Client: The target is a halobacterial output domain-containing protein, or possibly one domain of it: MSTRIALDDWDRVVEELEAFGRGGEVTTDEDAVRLEFGNARVTVTRAGEVRTGMPLHDFEQTGEATLVLDHDAGELTVEGDDGEYTFRRPGG

The starting binder is this nanobody: EVQLQASGGGLVQAGGSLRLSCAASRSIANALGNGWYRQAPGKQRELVASITRDGAELYPDSVKGRFAISRDNAENTVYLQMNSLKPEDTAVYYCNTGVNPGEGFWGQGTQVTVSS

A model of the two together, with the target as the first chain:
């Protein structure tokens, strides 16, 4: 089951990303959430920046975005004006 | 220096499948990540799949559910399984091995042509 969250619902973005980041490392500050799964990273800022991936192999979205999280599948999809992409965390 | 050789391209009908291989000249076990990119005439090169050493994967929506990246460290090879191919997937496909600090190695491209 997937959960859809707009970035302006920041308290929910933080809650859902912290849950998605289990098994990795999660760093949360006032303006950003960062998940780390080894060399792969997900960074979401309150200002609307989303970067997902690893060095040289990432996607970056700015502006309006919707996060779609499927915690059972271990998938995070970023839906933005410039396109959509899906990150699958290690181990599902 | 790592030499990469991409292979497995060719002509295939829409709806078909291909598996691309990217063989490395030495071990890729310590590479930070591996990626497949494609470039169609007149378009910018785009990422179509990447995988980290730990198994995280990343796909654009245009190929999600159809393409799958994998790597076999014992064979020093990265694969891209492409299913349900569409004419829009026609491009030269390139593989890449990423290293820290952010410098990557690129293979020669392999042509994939999908006919309708």
């Amino acid at each position: 089951m997937s959960t859809r969250i707009a970035l302006d619902d920041w308290d929910r973005v933080v809650e859902e990303l912290e849950a998605f980041g289990r098994g990795g490392e999660v760093t949360t500050d006032e303006d950003a959430v960062r998940l780390e799964f080894g060399n792969a990273r997900v960074t979401v800022t309150r200002a609307g920046e989303v970067r997902t991936g690893m060095p040289l192999h990432d996607f970056e979205q700015t502006g309006e975005a919707t996060l779609v999280l499927d915690h059972d599948a271990g998938e995070l999809t970023v839906e933005g004006d410039d396109g959509e992409y899906t990150f699958r965390r290690p181990g599902g | 220096e790592v030499q990469l050789q991409a292979s497995g391209g060719g002509l295939v009908q829409a709806g078909g499948s291909l598996r691309l291989s990217c063989a490395a000249s030495r071990s890729i076990a310590n590479a930070l990540g591996n990626g497949w990119y494609r470039q169609a005439p007149g378009k910018q090169r785009e990422l179509v799949a990447s995988i980290t050493r730990d198994g995280a994967e990343l796909y654009p929506d245009s190929v999600k559910g159809r393409f799958a990246i994998s790597r076999d460290n014992a064979e020093n090879t990265v694969y891209l399984q492409m299913n349900s191919l569409k004419p829009e997937d026609t491009a030269v496909y390139y593989c890449n091995t990423g290293v820290n600090p952010g410098e990557g190695f690129w293979g020669q491209g392999t042509q994939v042509t999908v006919s309708s």

Where does it sit?

Consultant: Its CDR2 and nearby framework lie against target residues Glu84 to Arg88, mostly a strand, making backbone hydrogen bonds. Binder Glu57 forms a salt bridge with target Arg88, and binder Lys64 with target Glu75. Nearby, binder Tyr37, Leu47, Ser50 and Asn96 surround target His57. Numbering is sequential along each chain, not an antibody scheme. All structures and binding effects here are computed, and however believable, none is measured.

Client: What does the first round, Leu58Thr in CDR2, do?

Consultant: Predicted affinity falls sharply. Leu58 rests against target Thr52, Asp58, Phe59, Tyr85 and Phe87, whereas the threonine version cannot be placed reliably on the target. A shorter, more polar side chain probably cannot fill this partly aromatic patch. The starting design stays.

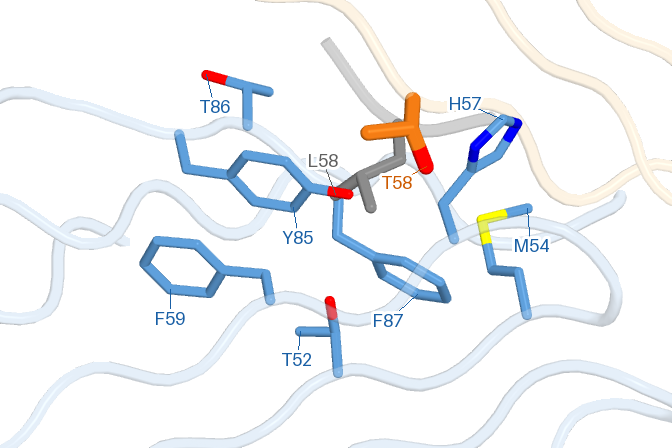
Leu58Thr near target Thr52, Phe59, Tyr85 and Phe87, with the old side chain gray, the new one orange and target residues blue. Dashes in these pictures mark polar contacts in a single prediction; the discussion ignores those that don't recur across predictions.

Client: And Pro101Arg with Gly102Asp, in CDR3?

Consultant: The pair ranks better and becomes the best design so far. Pro101 has no lasting contact, while arginine reaches target Pro55, despite lying near the similarly charged target Arg41. Binder Leu32 also gains Pro55. Position 102 only grazes target Leu56 either way. The added packing may help, but neither replacement can be credited alone.

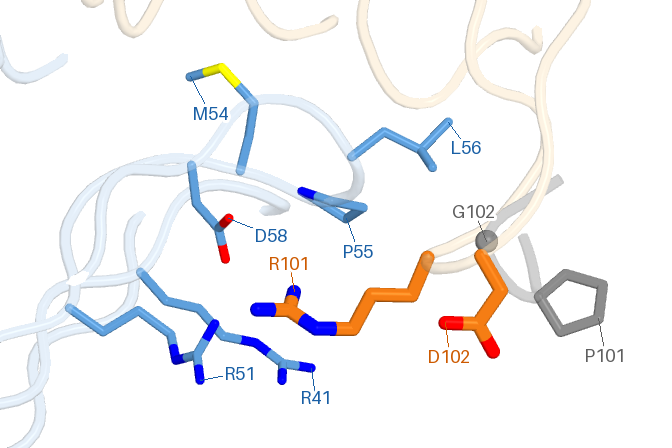
Pro101Arg and Gly102Asp near target Arg41, Pro55 and Leu56, with the old binder overlaid on the new pose.

Client: What about Gly33Arg in CDR1 with Ser50Thr in CDR2?

Consultant: That ranks far worse and is dropped. Unlike glycine, Arg33 lies against target Pro55 and Leu56 and hydrogen-bonds to the Pro55 backbone. But Thr50 gives up serine's contact with target His57, and binder Tyr37 loses its His57 packing and its bond to the Leu56 backbone. The new contacts seem to come at the expense of established ones.

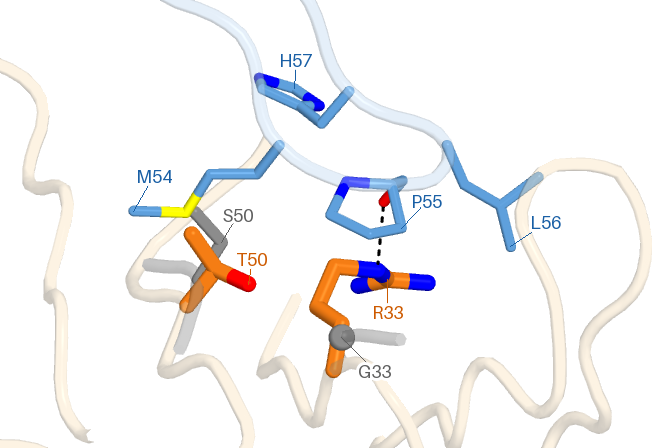
Gly33Arg and Ser50Thr beside target Met54, Pro55, Leu56 and His57.

Client: How does Asn96Glu in CDR3 fare?

Consultant: Predicted affinity rises, so it is carried forward. Glutamate keeps the hydrogen bond to target His57, though not asparagine's packing there. Binder Ala56 and Leu58 gain target Met54, and binder Arg101 trades its Pro55 contact for a bond to the target's Asn39 backbone, while binder Leu32 loses its bond to Asn39. A carboxylate can suit histidine, but the benefit may lie in these wider shifts.

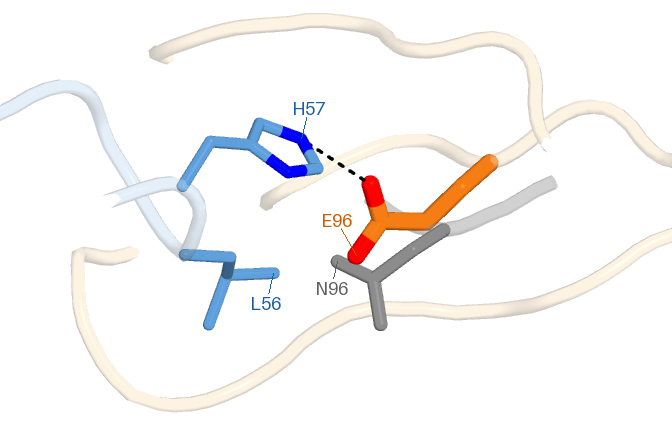
Asn96Glu beside target Leu56 and His57.

Client: What happens with Asn34Ser in CDR1?

Consultant: It is computed to be unfavorable, so Asn34 stays. Both side chains only brush target His57. Yet binder Leu32, Thr52 and Asp54 all lose contacts with target Asn39, suggesting that Asn34 helps position the neighboring loops.

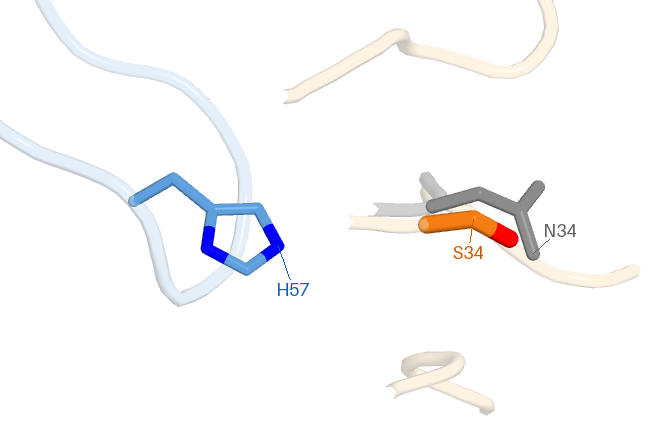
Asn34Ser near target His57.

Client: And Gly98Ser in CDR3?

Consultant: It ranks worse than the best design so far and is not kept. Glycine grazes target Leu56, and serine merely adds faint contact with Pro55 and His57. Despite some gains elsewhere, binder Tyr37 loses its hydrogen bond to His57, and binder Ala56 and Leu58 leave target Met54. The hydroxyl apparently finds no partner to offset that.

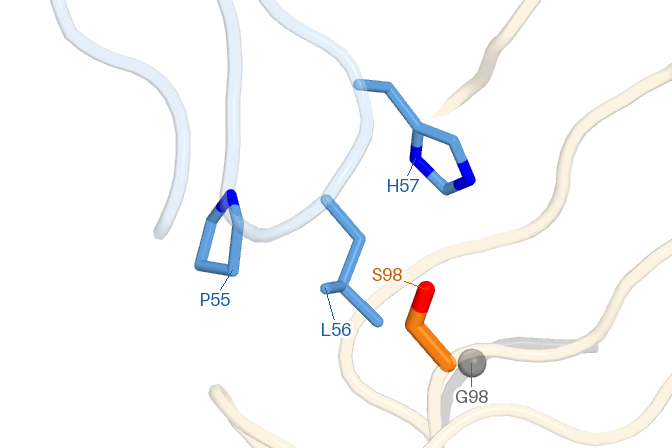
Gly98Ser near target Pro55, Leu56 and His57.

Client: What does Arg101Val do?

Consultant: Predicted affinity falls, and arginine stays. Valine removes the like charge near target Arg41, but also the hydrogen bond to the target's Asn39 backbone, leaving just a slight touch on Leu56. Binder Leu32 and Thr52 stop packing against Asn39 too. Arginine's reach and bonding seem to outweigh any repulsion.

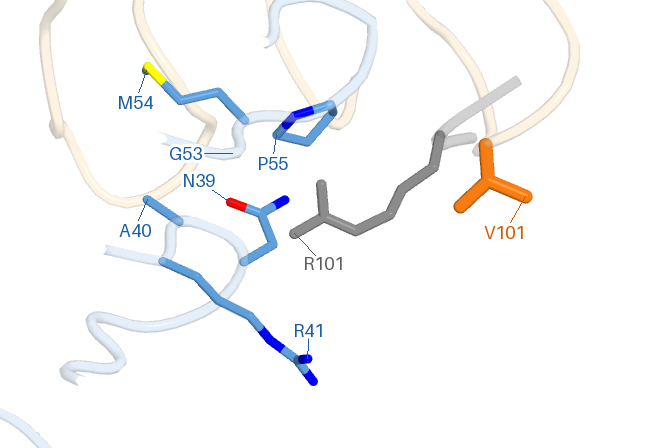
Arg101Val near target Asn39, Arg41, Met54 and Pro55.

Client: What about Gly55Trp in CDR2 with Gly98Ile?

Consultant: Together they are computed to be strongly unfavorable, and neither is kept. Trp55, like glycine, hardly reaches target Arg88 and Pro90. Ile98 adds packing against target Leu56 and His57, but binder Leu32 and Thr52 lose target Asn39, and binder Leu47 loses target Phe59. Bulk in place of either glycine could distort a loop.

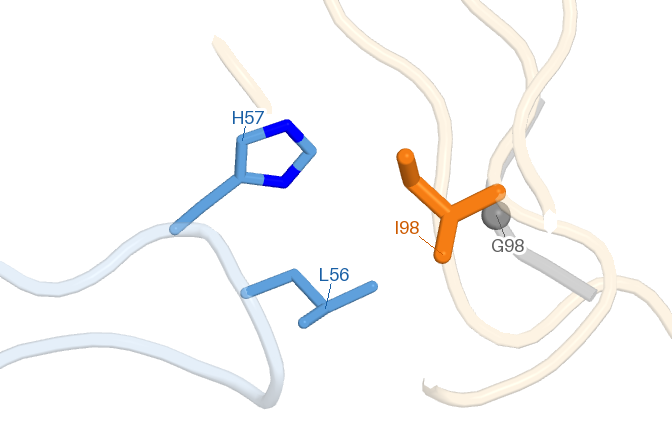
Gly98Ile beside target Leu56 and His57.

Client: And Gly98Tyr alone?

Consultant: The design ranks worse, so glycine remains. The ring lies against target Met54, Leu56 and His57, far more than glycine reaches, while binder Ala56 loses Met54. The contacts do not clearly explain the result, but touching more of the target is no guarantee of higher predicted affinity.

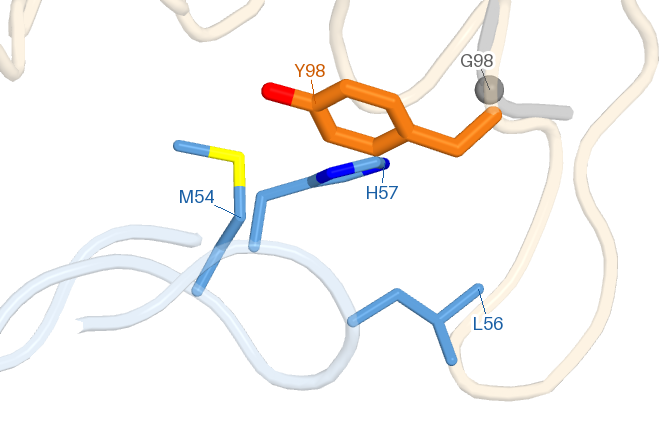
Gly98Tyr beside target Met54, Leu56 and His57.

Client: How do Gly55Ile and Gly98Arg fare together?

Consultant: Predicted affinity falls steeply, and both are discarded. Ile55 adds nothing to glycine's faint contact with target Arg88 and Pro90. Arg98 packs against target Leu56, but binder Leu32 and Thr52 again lose target Asn39, and binder Leu58 leaves target Thr52. This resembles the earlier bulky pair, and again the blame cannot be divided.

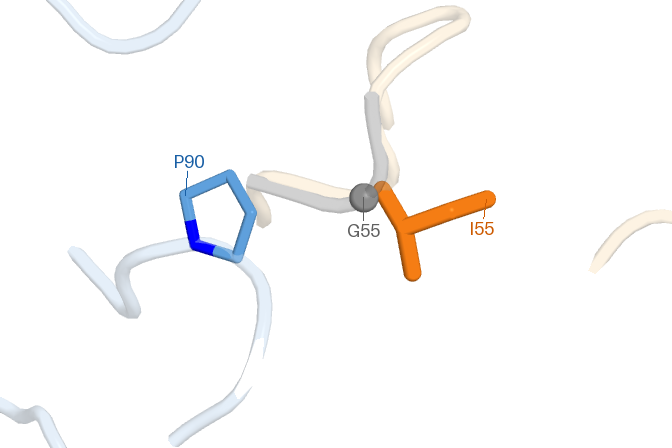
Gly55Ile near target Pro90.

Client: What about Asp54Glu in CDR2?

Consultant: It is computed to be favorable and gives a new best design so far. Aspartate hydrogen-bonds to the backbone of target Asn39. Glutamate keeps that bond, adds one to the Asn39 side chain, and lies against target Gly38 and Asn39. The extra methylene probably supplies useful reach, enough to offset losses elsewhere, including binder Leu58's contact with target Phe87.

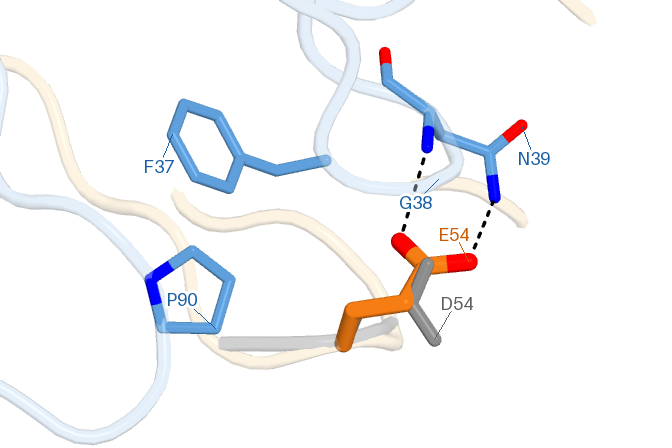
Asp54Glu beside target Phe37, Gly38, Asn39 and Pro90.

Client: And Gly104Glu in CDR3?

Consultant: It ranks much worse and is left behind. Glutamate presses against target Leu56, which glycine only skims. Meanwhile binder Glu96 loses Leu56, binder Leu32 loses target Asn39, and binder Thr52 loses target Ala40. A charge suits a leucine neighbor poorly, and the loop may also need glycine's flexibility.

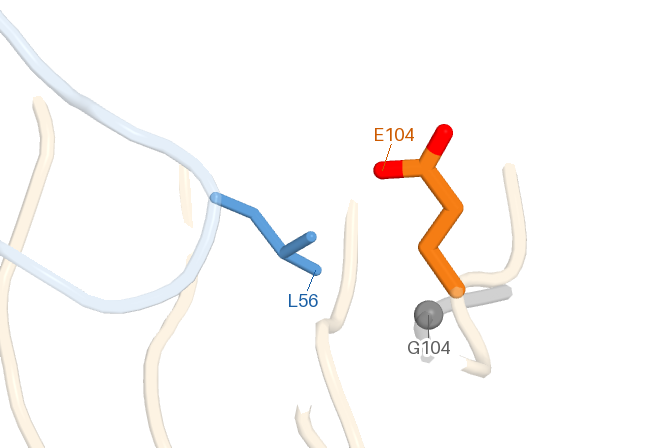
Gly104Glu beside target Leu56.

Client: What does Arg101Phe do?

Consultant: Predicted affinity falls, so Arg101 is retained. In the best design so far, arginine packs against target Arg41 and hydrogen-bonds to the target's Asn39 backbone, while its main chain bonds to that of target Leu56. Phenylalanine covers target Asn39, Arg41, Met54 and Pro55 but makes neither bond. As with valine, a nonpolar side chain seems a poor substitute.

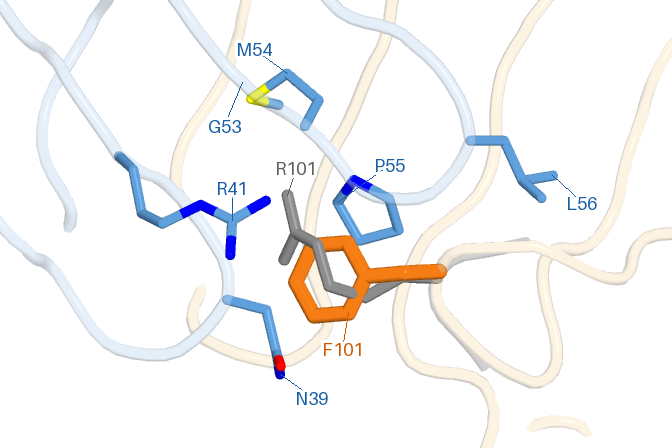
Arg101Phe beside target Asn39, Arg41, Met54, Pro55 and Leu56.

Client: How about Gly104Asn?

Consultant: This is computed to be unfavorable, and glycine stays. Asparagine loses even the light touch on target Leu56. Binder Tyr37 shifts from target His57 to the Leu56 backbone, and binder Thr52 loses target Ala40. Since charged and neutral replacements both rank worse, the position probably benefits from glycine's small size or backbone freedom.

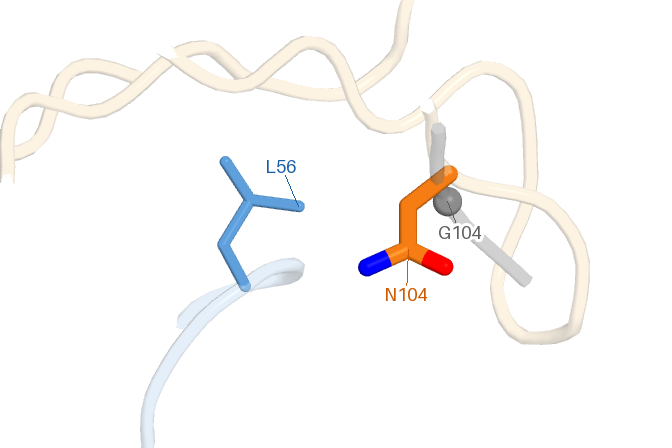
Gly104Asn near target Leu56.

Client: What happens with Glu54Pro?

Consultant: Predicted affinity falls a long way, and the replacement is dropped. Glutamate's hydrogen bonds to target Asn39 vanish, and proline only skims target Phe37, Gly38, Asn39 and Pro90. Binder Leu32 gains a backbone bond to Asn39, evidently too little to compensate. Proline has no polar tip and may also constrain CDR2.

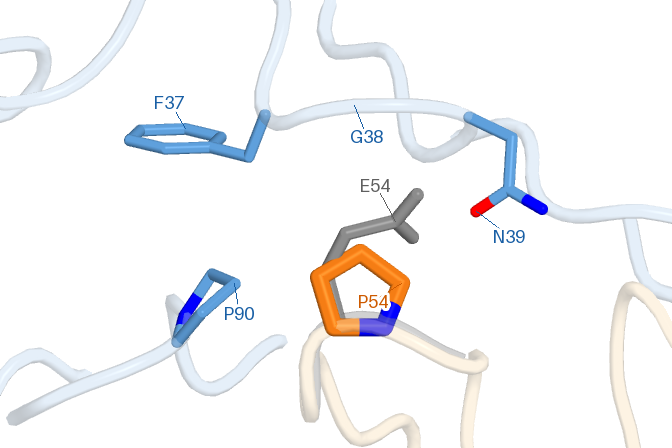
Glu54Pro near target Phe37, Gly38, Asn39 and Pro90.

Client: And Glu54Met?

Consultant: It ranks far worse, so Glu54 stays. Methionine is long and flexible, yet it loses the bonds and packing at target Asn39 and scarcely meets Phe37, Gly38 and Pro90. Alongside aspartate and proline, this suggests that length helps only when it delivers a good hydrogen-bonding group.

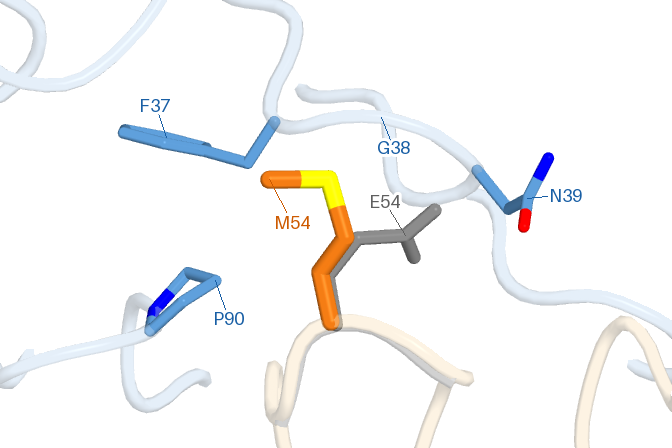
Glu54Met near target Phe37, Gly38, Asn39 and Pro90.

Client: What about Glu96Asn with Gly98Ala?

Consultant: Predicted affinity rises, and both are carried forward. Position 96 returns to asparagine, keeping its packing against target Leu56 but losing the hydrogen bond to His57. Ala98 rests on Leu56, which glycine only grazes, and binder Ser50 gains target Met54. A methyl group may fit where serine and tyrosine do not, but this round cannot separate the replacements, and glutamate ranked better at 96 in an earlier background.

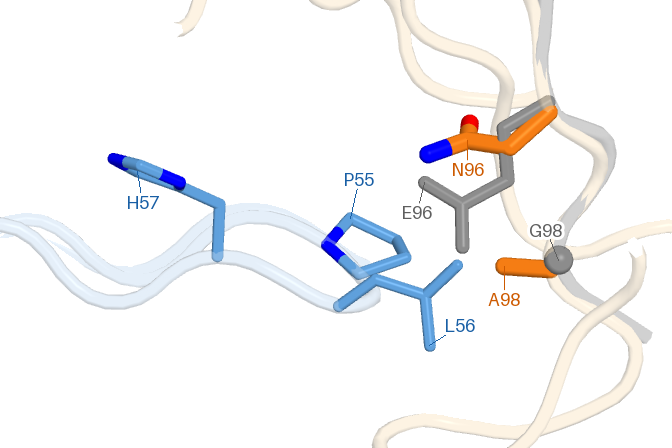
Glu96Asn and Gly98Ala beside target Pro55, Leu56 and His57.

Client: And Thr97Val in CDR3?

Consultant: It ranks about the same, so threonine remains. These similarly shaped side chains both make only marginal contact with target Leu56. Binder Asn96 loses its packing there, at no clear predicted cost. The threonine hydroxyl appears to matter little.

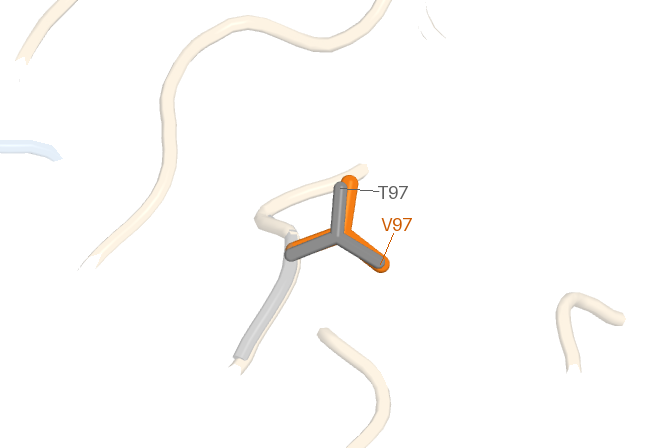
Thr97Val, with no target residue near enough to be drawn.

Client: Which design comes out best overall?

Consultant: The one carrying Asp54Glu, Gly98Ala, Pro101Arg and Gly102Asp, with position 96 back at asparagine. It ranks far better than the start, and its interface is predicted with confidence.

Its sequence is: EVQLQASGGGLVQAGGSLRLSCAASRSIANALGNGWYRQAPGKQRELVASITREGAELYPDSVKGRFAISRDNAENTVYLQMNSLKPEDTAVYYCNTAVNRDEGFWGQGTQVTVSS

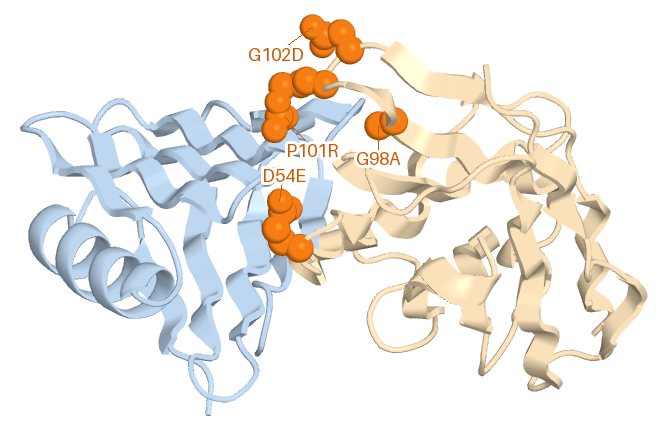
The whole final complex, with the target pale blue, the binder pale orange and side chains that differ from the start as orange spheres.

Client: So what does this target want from a binder?

Consultant: The predictions favor a hydrophobic leucine at binder position 58, against target Thr52, Met54 and Tyr85. Around it, binder Glu57, Tyr59 and Asp61 make backbone bonds to target Arg88, Thr86 and Glu84, with salt bridges from binder Glu57 and Lys64. Those neighbors persist throughout, though they are never varied.

At target Asn39, the predictions favor long hydrogen-bonding side chains, glutamate at binder position 54 and arginine at 101, with binder Leu32 and Thr52 packed alongside. Around target Leu56 and His57, they favor binder Tyr37's hydrogen bond to the histidine and modest packing from Ala98 paired with Asn96. They also favor keeping binder Asn34 and Gly104, although these hardly meet the target.

They disfavor threonine at binder position 58, nonpolar replacements at 54 or 101, serine or tyrosine at 98, bulk at 55 and 98 together, and Arg33 paired with Thr50. New contacts are generally a poor predicted trade when they loosen the hold on target Asn39 or His57.